Mutating a minibinder against chorismate mutase from Permianibacter aggregans

Target, chorismate mutase: MNLDVLRQQIDQLDQQIIVLLAERLAIVKAIADCKARVEDIQAYERLLPMLAARKVMAEAHQLDGDFVARLFEQIAQHAMTLQRERMAAGGKQPQPSEKPTVYSCSGCSSAAQLANDVAVSLDREGMATMSCIAGVGGDVKSLVRKATAGKPILAIDGCALACVRKSLQRHGVKPDAHVVLSELGVGKRQHQSYTSEESLRVRAQLIPVVQQLASTHGT

Starting binder: GESYKLSEETKKLLSEVVKKSNKYIKKQIIKGKMNKEDNAIMDMLIFLMAIYYISENGLPMTKKIVEKALEVLEELAKIVEENPEDFQ

This is the structural model for those sequences.
Amino acid sequence: MNLDVLRQQIDQLDQQIIVLLAERLAIVKAIADCKARVEDIQAYERLLPMLAARKVMAEAHQLDGDFVARLFEQIAQHAMTLQRERMAAGGKQPQPSEKPTVYSCSGCSSAAQLANDVAVSLDREGMATMSCIAGVGGDVKSLVRKATAGKPILAIDGCALACVRKSLQRHGVKPDAHVVLSELGVGKRQHQSYTSEESLRVRAQLIPVVQQLASTHGT
Amino acid sequence: GESYKLSEETKKLLSEVVKKSNKYIKKQIIKGKMNKEDNAIMDMLIFLMAIYYISENGLPMTKKIVEKALEVLEELAKIVEENPEDFQ
């Protein structure tokens, strides 16, 4: 077996992967053309079962389920971004956002890392606006003002120490929803990452909570 | 190779169990009452949601996946049946 032949085989497969991604994206754009409003991008409610299904499918082919689930998460996030861009180019504008503000734990444990990654994902997917808990905890005037402005707040703590909630409490702020990931079965491990199962578990619960906050606090 | 399918009876039970379990778990999350048993239920629910997605979209399943799905469905269905007030 010649190394050059194996490299050529990899190049051919990568070309096929790129073609499949382009074909998938074309379907994503056609789906966007079928939607009447930007708010009709309902991939968020479909995202969890889809990612869980892709994980199951990958494992049936002896692939790493964590890797494939994260790959499809990136593919889905990109698809939603392109759908928003395409709808905007067609003159469809989102309604003014009543997105909740999300604050996440900033520690280095696996639970803290998951809290931060979920908050970033919610922000990138247009479901929430992430703000800086370190600024609230450090009494930074503009960030405290944002926390006290009266928008709905989701606080995501990694463990029962509840540093996010306590930082908000210093300024008289009670979050409208408070989640502690250790209570969702996310292990608090140092120097290790969270699993796709832990990520799916947290996402399964936080997306509906964020959507409820957005719908019930529309003032 | 071969693709396996769930029976219509199994699909009906799966749909019911997923619906009831999802409602229960969302309630526990919103109330801040998730415990260790609820976390185990949630893991079974997420897996069964994947199976429901695969079945409803006509995607292929291996024999091993169907066997695991039936095992997990039987376990969660029993929990739902034994606690009807919690899983309405």

All structures and effects on binding described here are computed, not measured.

1. Variant N39A behaves, in the prediction, as a severely compromised binder. Asn39, on the binder's second helix, only grazes target Arg201, yet with alanine there the complex cannot be modelled reliably. So light a contact doesn't explain the loss. The starting design remains the template.

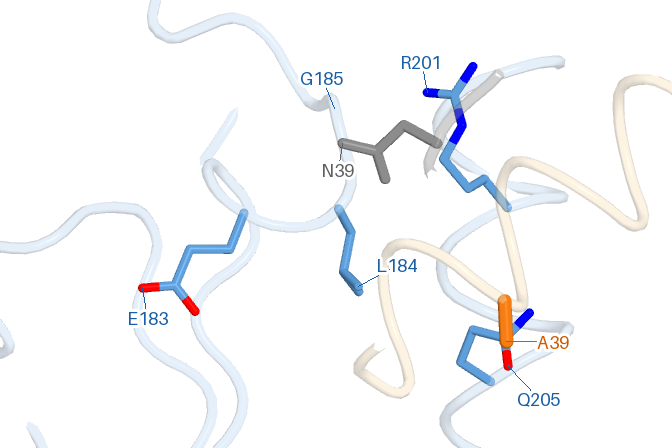
N39A overlaid on the template's pose near target Glu183, Leu184 and Arg201, with the old side chain gray, the new one orange and target residues blue. These views use one predicted model apiece and draw its polar contacts as dashes; the text goes by what most predictions agree on, which may be fewer bonds.

2. On this prediction, I30T would make binding essentially no different. Ile30, on the binder's first helix, rests against target Gln212, and the smaller, polar threonine does too. That contact apparently doesn't need a large hydrophobe. The template keeps isoleucine.

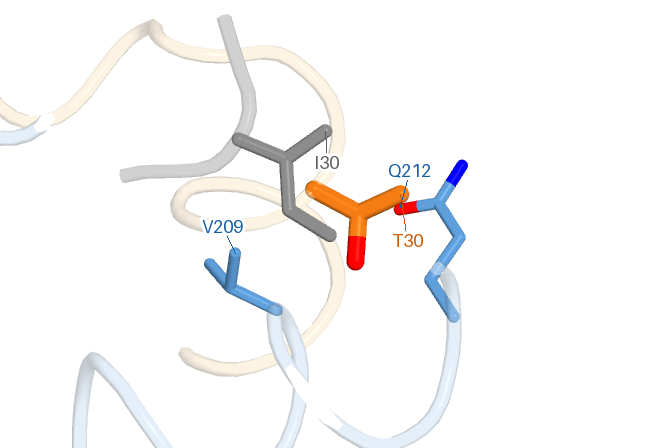
I30T beside target Val209 and Gln212.

3. M42E/Y53W/N57D yields a binder predicted to grip the target far less firmly than the template, with no dependable binding mode. In the template, Met42 lies against target Gln205, and Asn57 brushes target Arg46. Binder Tyr53 hydrogen-bonds to that arginine and packs against it and target Pro49, Met50 and Ala53. Tryptophan removes the hydroxyl and adds bulk while the other mutations add negative charge, so blame can't be assigned.

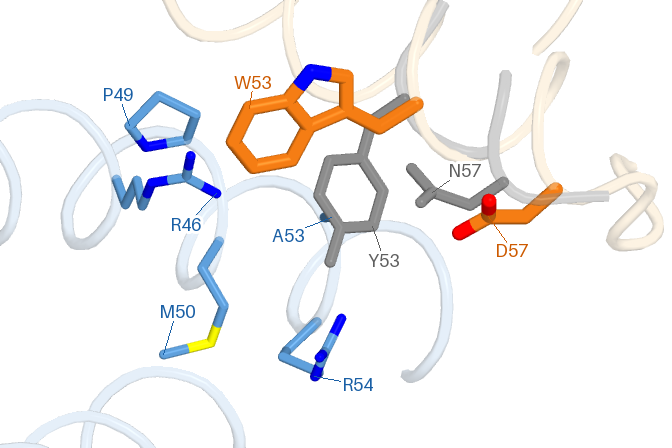
Y53W and N57D near target Arg46, Pro49, Met50 and Ala53.

4. I29T/D43Y/I46Y is likely a major setback, and the model finds no convincing placement for it. In the template, Ile29 contacts target Gln205, while on the second helix Asp43 forms a salt bridge with target Arg201 and Ile46 sits against target Leu200. Tyrosine cannot replace the aspartate's charge, and two new rings may crowd the interface, though neither effect is tested separately.

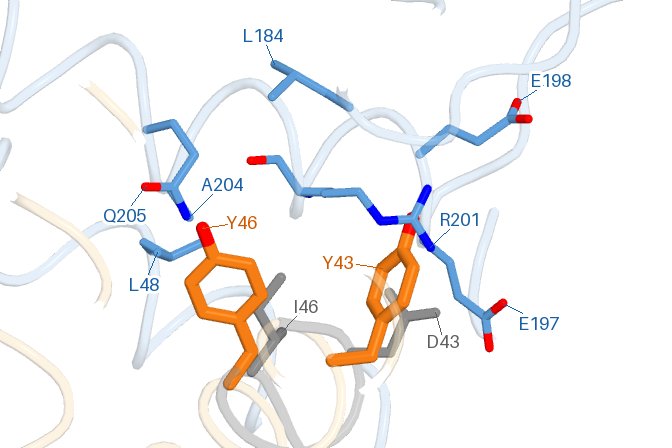
D43Y and I46Y overlaid on the template's pose near target Leu48, Arg201 and Ala204.

5. Honestly, the Y53M/I54A/N57Y mutant looks like a big step backward in the model, which leaves its docking uncertain. Binder Tyr53 gives up its ring and the hydroxyl that bonds to target Arg46. Binder Ile54, which covers target Ala53 and Val56, shrinks to a methyl group, and Asn57 becomes bulky. Lost nonpolar packing is a plausible cause, but the mutations can't be separated.

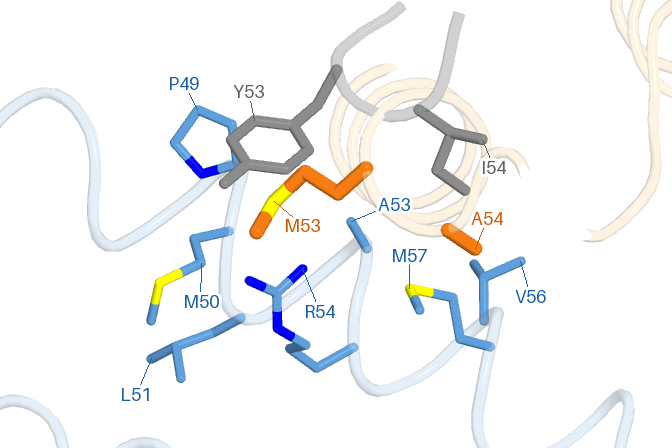
Y53M and I54A overlaid on the template's pose near target Pro49, Ala53, Val56 and Met57.

6. For the I25E/M34R/L59W variant, binding to the target probably deteriorates sharply, and no trustworthy complex emerges. Binder Ile25, on the first helix, and Met34, in the following loop, have no lasting target contacts in the template. Leu59, in the next loop, touches target Met57. Charging two hydrophobic positions could disturb the binder's fold, or the tryptophan may not fit.

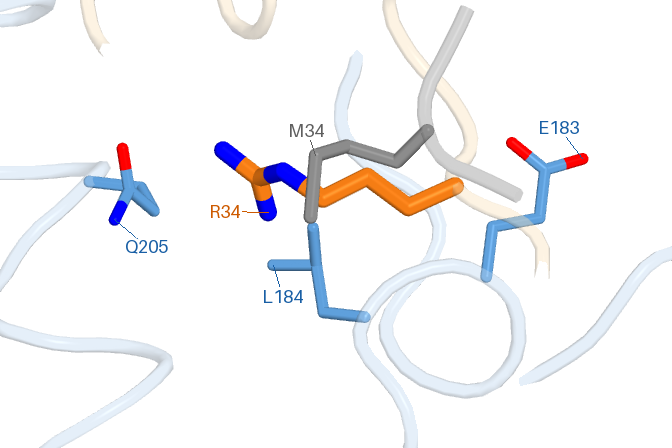
M34R overlaid on the template's pose near target Glu183, Leu184 and Gln205.

7. Variant I29Y/N39E/A50L is modelled as a badly compromised binder without a well-defined pose. Every side chain grows: binder Ile29 against target Gln205, Asn39 near target Arg201, and Ala50 against target Ala52 and Ala53. Alanine facing alanine suggests closely apposed helices with little room for leucine. Still, changing Asn39 alone is enough to lose the pose in variant 1, so crowding is only one candidate.

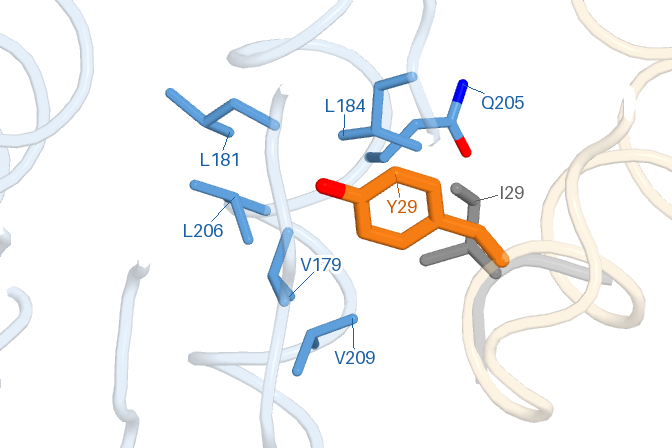
I29Y overlaid on the template's pose near target Leu184, Gln205 and Val209.

8. On this prediction, K26F would make binding weaker. Lys26, on the binder's first helix, lies against target Pro208. Phenylalanine keeps that contact and also reaches target Gln212, so a wider footprint is no guarantee of improvement. Lysine's flexible chain and water-friendly tip may suit the spot better than a rigid ring.

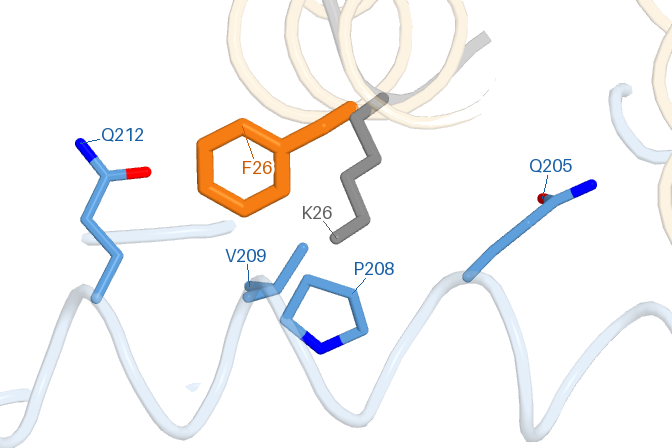
K26F beside target Pro208 and Gln212.

9. I54W yields a binder expected to grip the target much less firmly than the template. Binder Ile54 fits against target Ala53 and Val56, whereas the tryptophan version has no credible docked structure. Both side chains are hydrophobic, so shape is the likely issue: the broad indole may hold the helices apart.

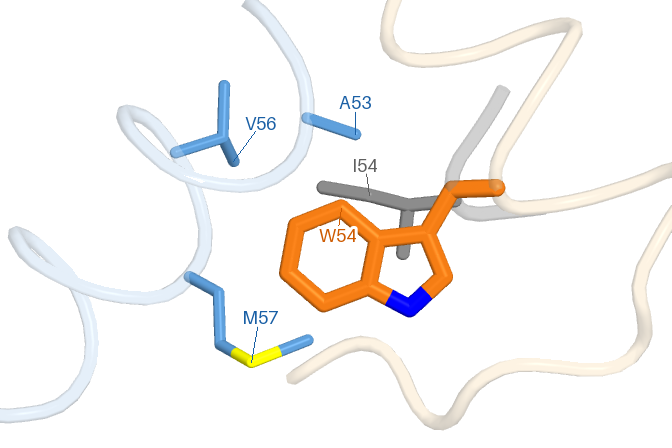
I54W beside target Ala53, Val56 and Met57.

10. K26R/F47W/I65L is likely a setback. Binder Arg26 only skims target Pro208 and Gln212, and Trp47 has a looser hold on target Val56 than Phe47 does. Leu65, on the third helix, preserves isoleucine's contact with that valine, but binder Ile46 comes away from target Leu200. These conservative swaps seem to loosen the fit collectively, and the template is still the starting design.

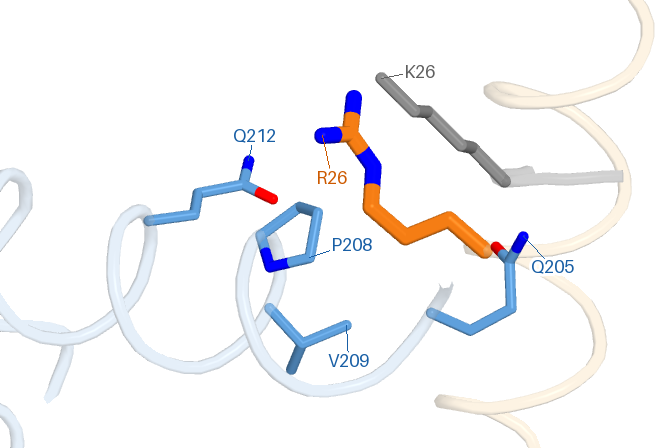
K26R beside target Pro208 and Gln212.

11. Honestly, the N22Q/I29T/I54M mutant looks like an improvement in the model. Binder position 22, on the first helix, stays off the target, and Thr29 retains isoleucine's contact with target Gln205. Met54 keeps target Ala53 and Val56 and extends to target Met57, while binder Met34 now settles against Gln205. An unbranched, flexible methionine may follow this nonpolar patch where tryptophan cannot, although no mutation can be credited individually. All three enter the template.

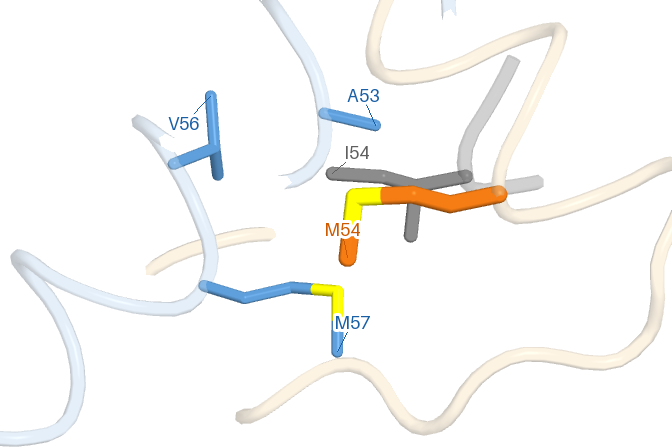
I54M beside target Ala53, Val56 and Met57.

12. For the Y52N variant, binding to the target probably persists about unchanged. Position 52 is on the binder's second helix, but neither tyrosine nor asparagine makes steady contact with the target, which may explain the tolerance. The template keeps Tyr52.

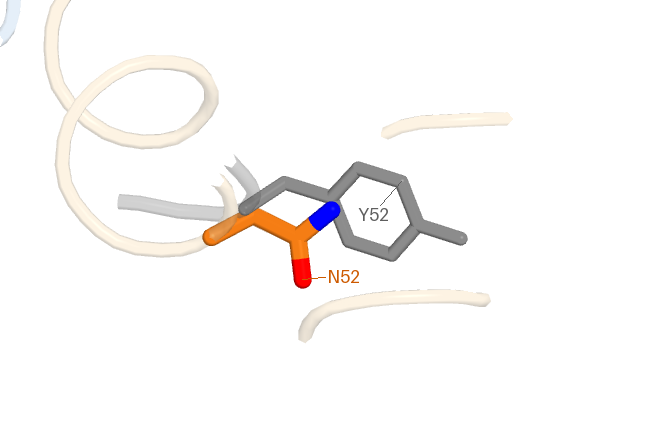
Y52N, with no target residue close enough to show.

13. Variant V18I behaves as an improved binder in the prediction. Neither side chain at this first-helix position engages the target, but contacts shift elsewhere. Binder Thr29 now hydrogen-bonds to target Gln205, and Met34 forms a backbone-to-backbone hydrogen bond with target Glu183. Binder Ile46 gains contact with target Ala204 as Met42 loses it. Perhaps the extra carbon adjusts how the binder's helices pack together. V18I joins the template.

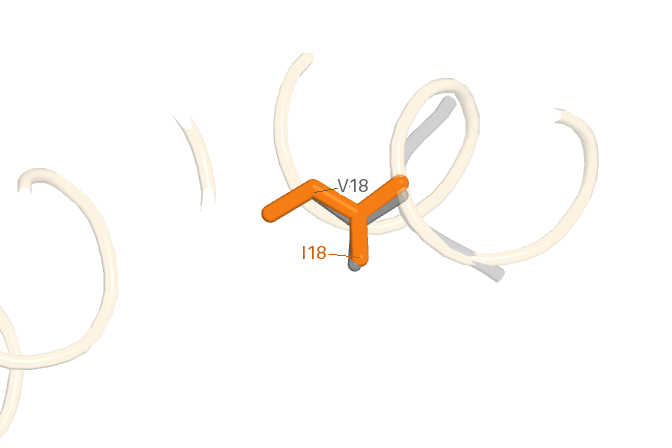
V18I, with no target residue near enough to be drawn.

14. On this prediction, L59V would make binding weaker, so it is not kept. In the template, the binder's loop residue Leu59 only brushes target Arg54 and Met57. Valine packs against Met57, but binder Met54 loses that same residue, and the hydrogen bond from Thr29 to target Gln205 disappears. The shorter, branched side chain may shift the binder's seating at a net cost.

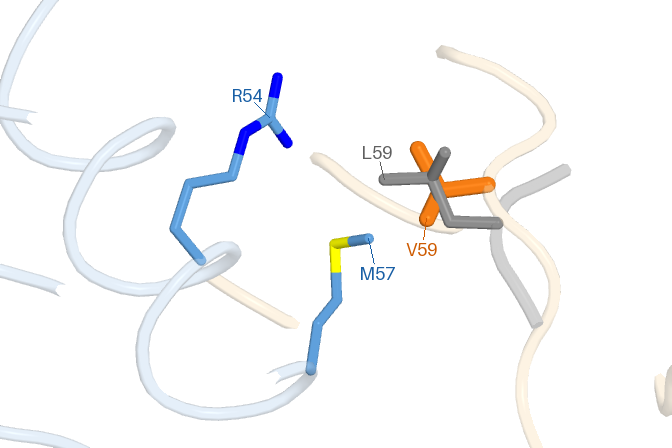
L59V beside target Arg54 and Met57.

15. T29A/M44K/K78E yields a binder that is computed to grip the target less firmly than the template. Binder Ala29 still touches target Gln205 but cannot hydrogen-bond to it. Positions 44 and 78, on the second and third helices, stay off the target. Binder Asn39 and Met42 pick up target Arg201 and Ala204, respectively, while Met34 loses its backbone bond to target Glu183 and Met49 leaves target Leu48. The missing hydroxyl is a suspect, though the charge changes could also contribute.

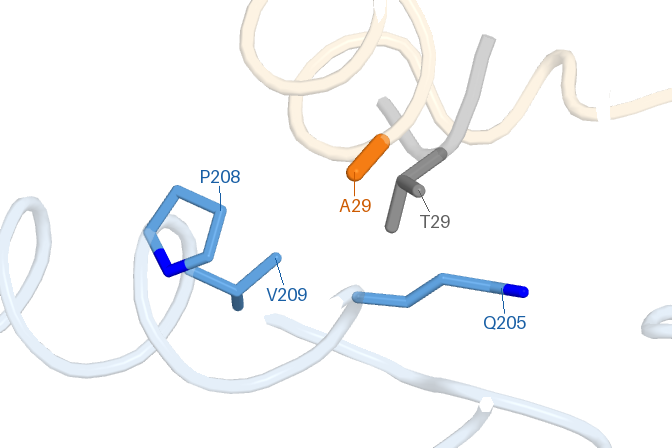
T29A beside target Gln205, Pro208 and Val209.

16. K33L/M34S/I65L is likely a setback. In the binder's first loop, Leu33 loses lysine's faint contact with target Glu183 and Leu184. Ser34 only grazes that pair, whereas methionine bonds to the Glu183 backbone and packs against Leu184. Its long side chain may be what positions the backbone. Binder Leu65 still meets target Val56, but Met54 no longer does, and new first-helix contacts with target Gln205, Val209 and Gln212 apparently don't compensate.

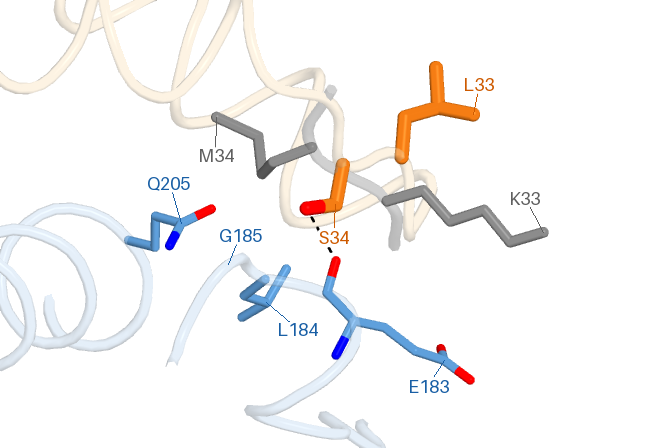
K33L and M34S beside target Glu183, Leu184 and Gln205.

17. Honestly, the T29A mutant looks like a step backward in the model. As in variant 15, alanine keeps the packing against target Gln205 without the hydrogen bond, binder Met34 loses its bond to target Glu183, and Met49 leaves target Leu48. Binder Ile30 and Asn39 gain contacts with target Gln212 and Arg201. This mutation alone therefore suffices for a predicted loss, suggesting that threonine helps seat the neighboring loop.

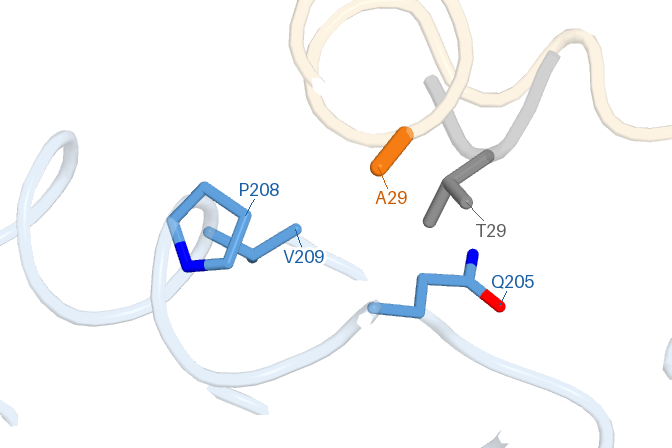
T29A near target Gln205, Pro208 and Val209.

18. For the G32M variant, binding to the target probably deteriorates a great deal. Gly32, in the binder's first loop, lies lightly against target Glu183 and Leu184. Methionine reaches target Val179 and Val209, and binder Met42 gains target Ala204, but the backbone bond between Met34 and Glu183 breaks. Glycine may allow a turn or a close approach that a long side chain prevents.

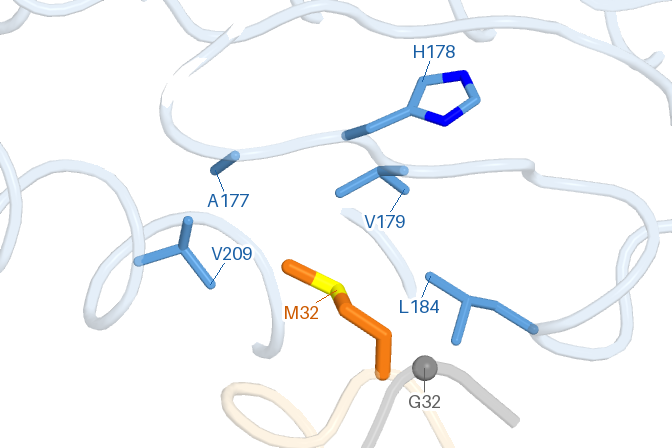
G32M near target Val179, Leu184 and Val209.

The best design overall is variant 13, which carries V18I/N22Q/I29T/I54M and is predicted to bind far better than the starting design, with a confidently modelled interface.

Final binder: GESYKLSEETKKLLSEVIKKSQKYIKKQTIKGKMNKEDNAIMDMLIFLMAIYYMSENGLPMTKKIVEKALEVLEELAKIVEENPEDFQ

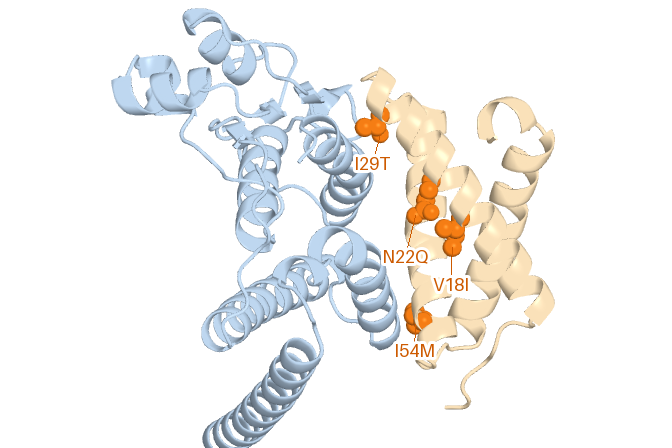
The final complex, with the target pale blue, the binder pale orange and the side chains that differ from the start as orange spheres.

For this target, the predictions favor a closely fitted, largely nonpolar second helix. Binder Met49, Ala50 and Tyr53 cover the target's stretch from Leu48 to Ala53, with the tyrosine contributing through packing in the final model. Phe47, Met54 and third-helix Ile65 gather around target Val56, and position 54 seems to suit a flexible, medium-sized hydrophobe. Binder Met42 and Ile46 cover target Leu200, Arg201, Ala204 and Gln205 between them, while Asp43 supplies a negative charge for Arg201. Many of these positions are changed only in combination, or not at all, so their individual preferences are less certain.

On the first helix and its loop, the models favor lysine at 26 against target Pro208, a small hydrogen-bonding residue at 29 for target Gln205, glycine at 32, and methionine at 34 against target Leu184, with its backbone bonded to Glu183. They also prefer Ile18, Asn39 and Leu59 despite little or no direct contact, while positions 30 and 52 tolerate the polar replacements tried.

The predictions argue against tryptophan at 54, phenylalanine at 26, alanine at 29 or 39, and filling in Gly32. New packing contacts tend not to pay when they cost the hydrogen bonds to target Gln205 or Glu183.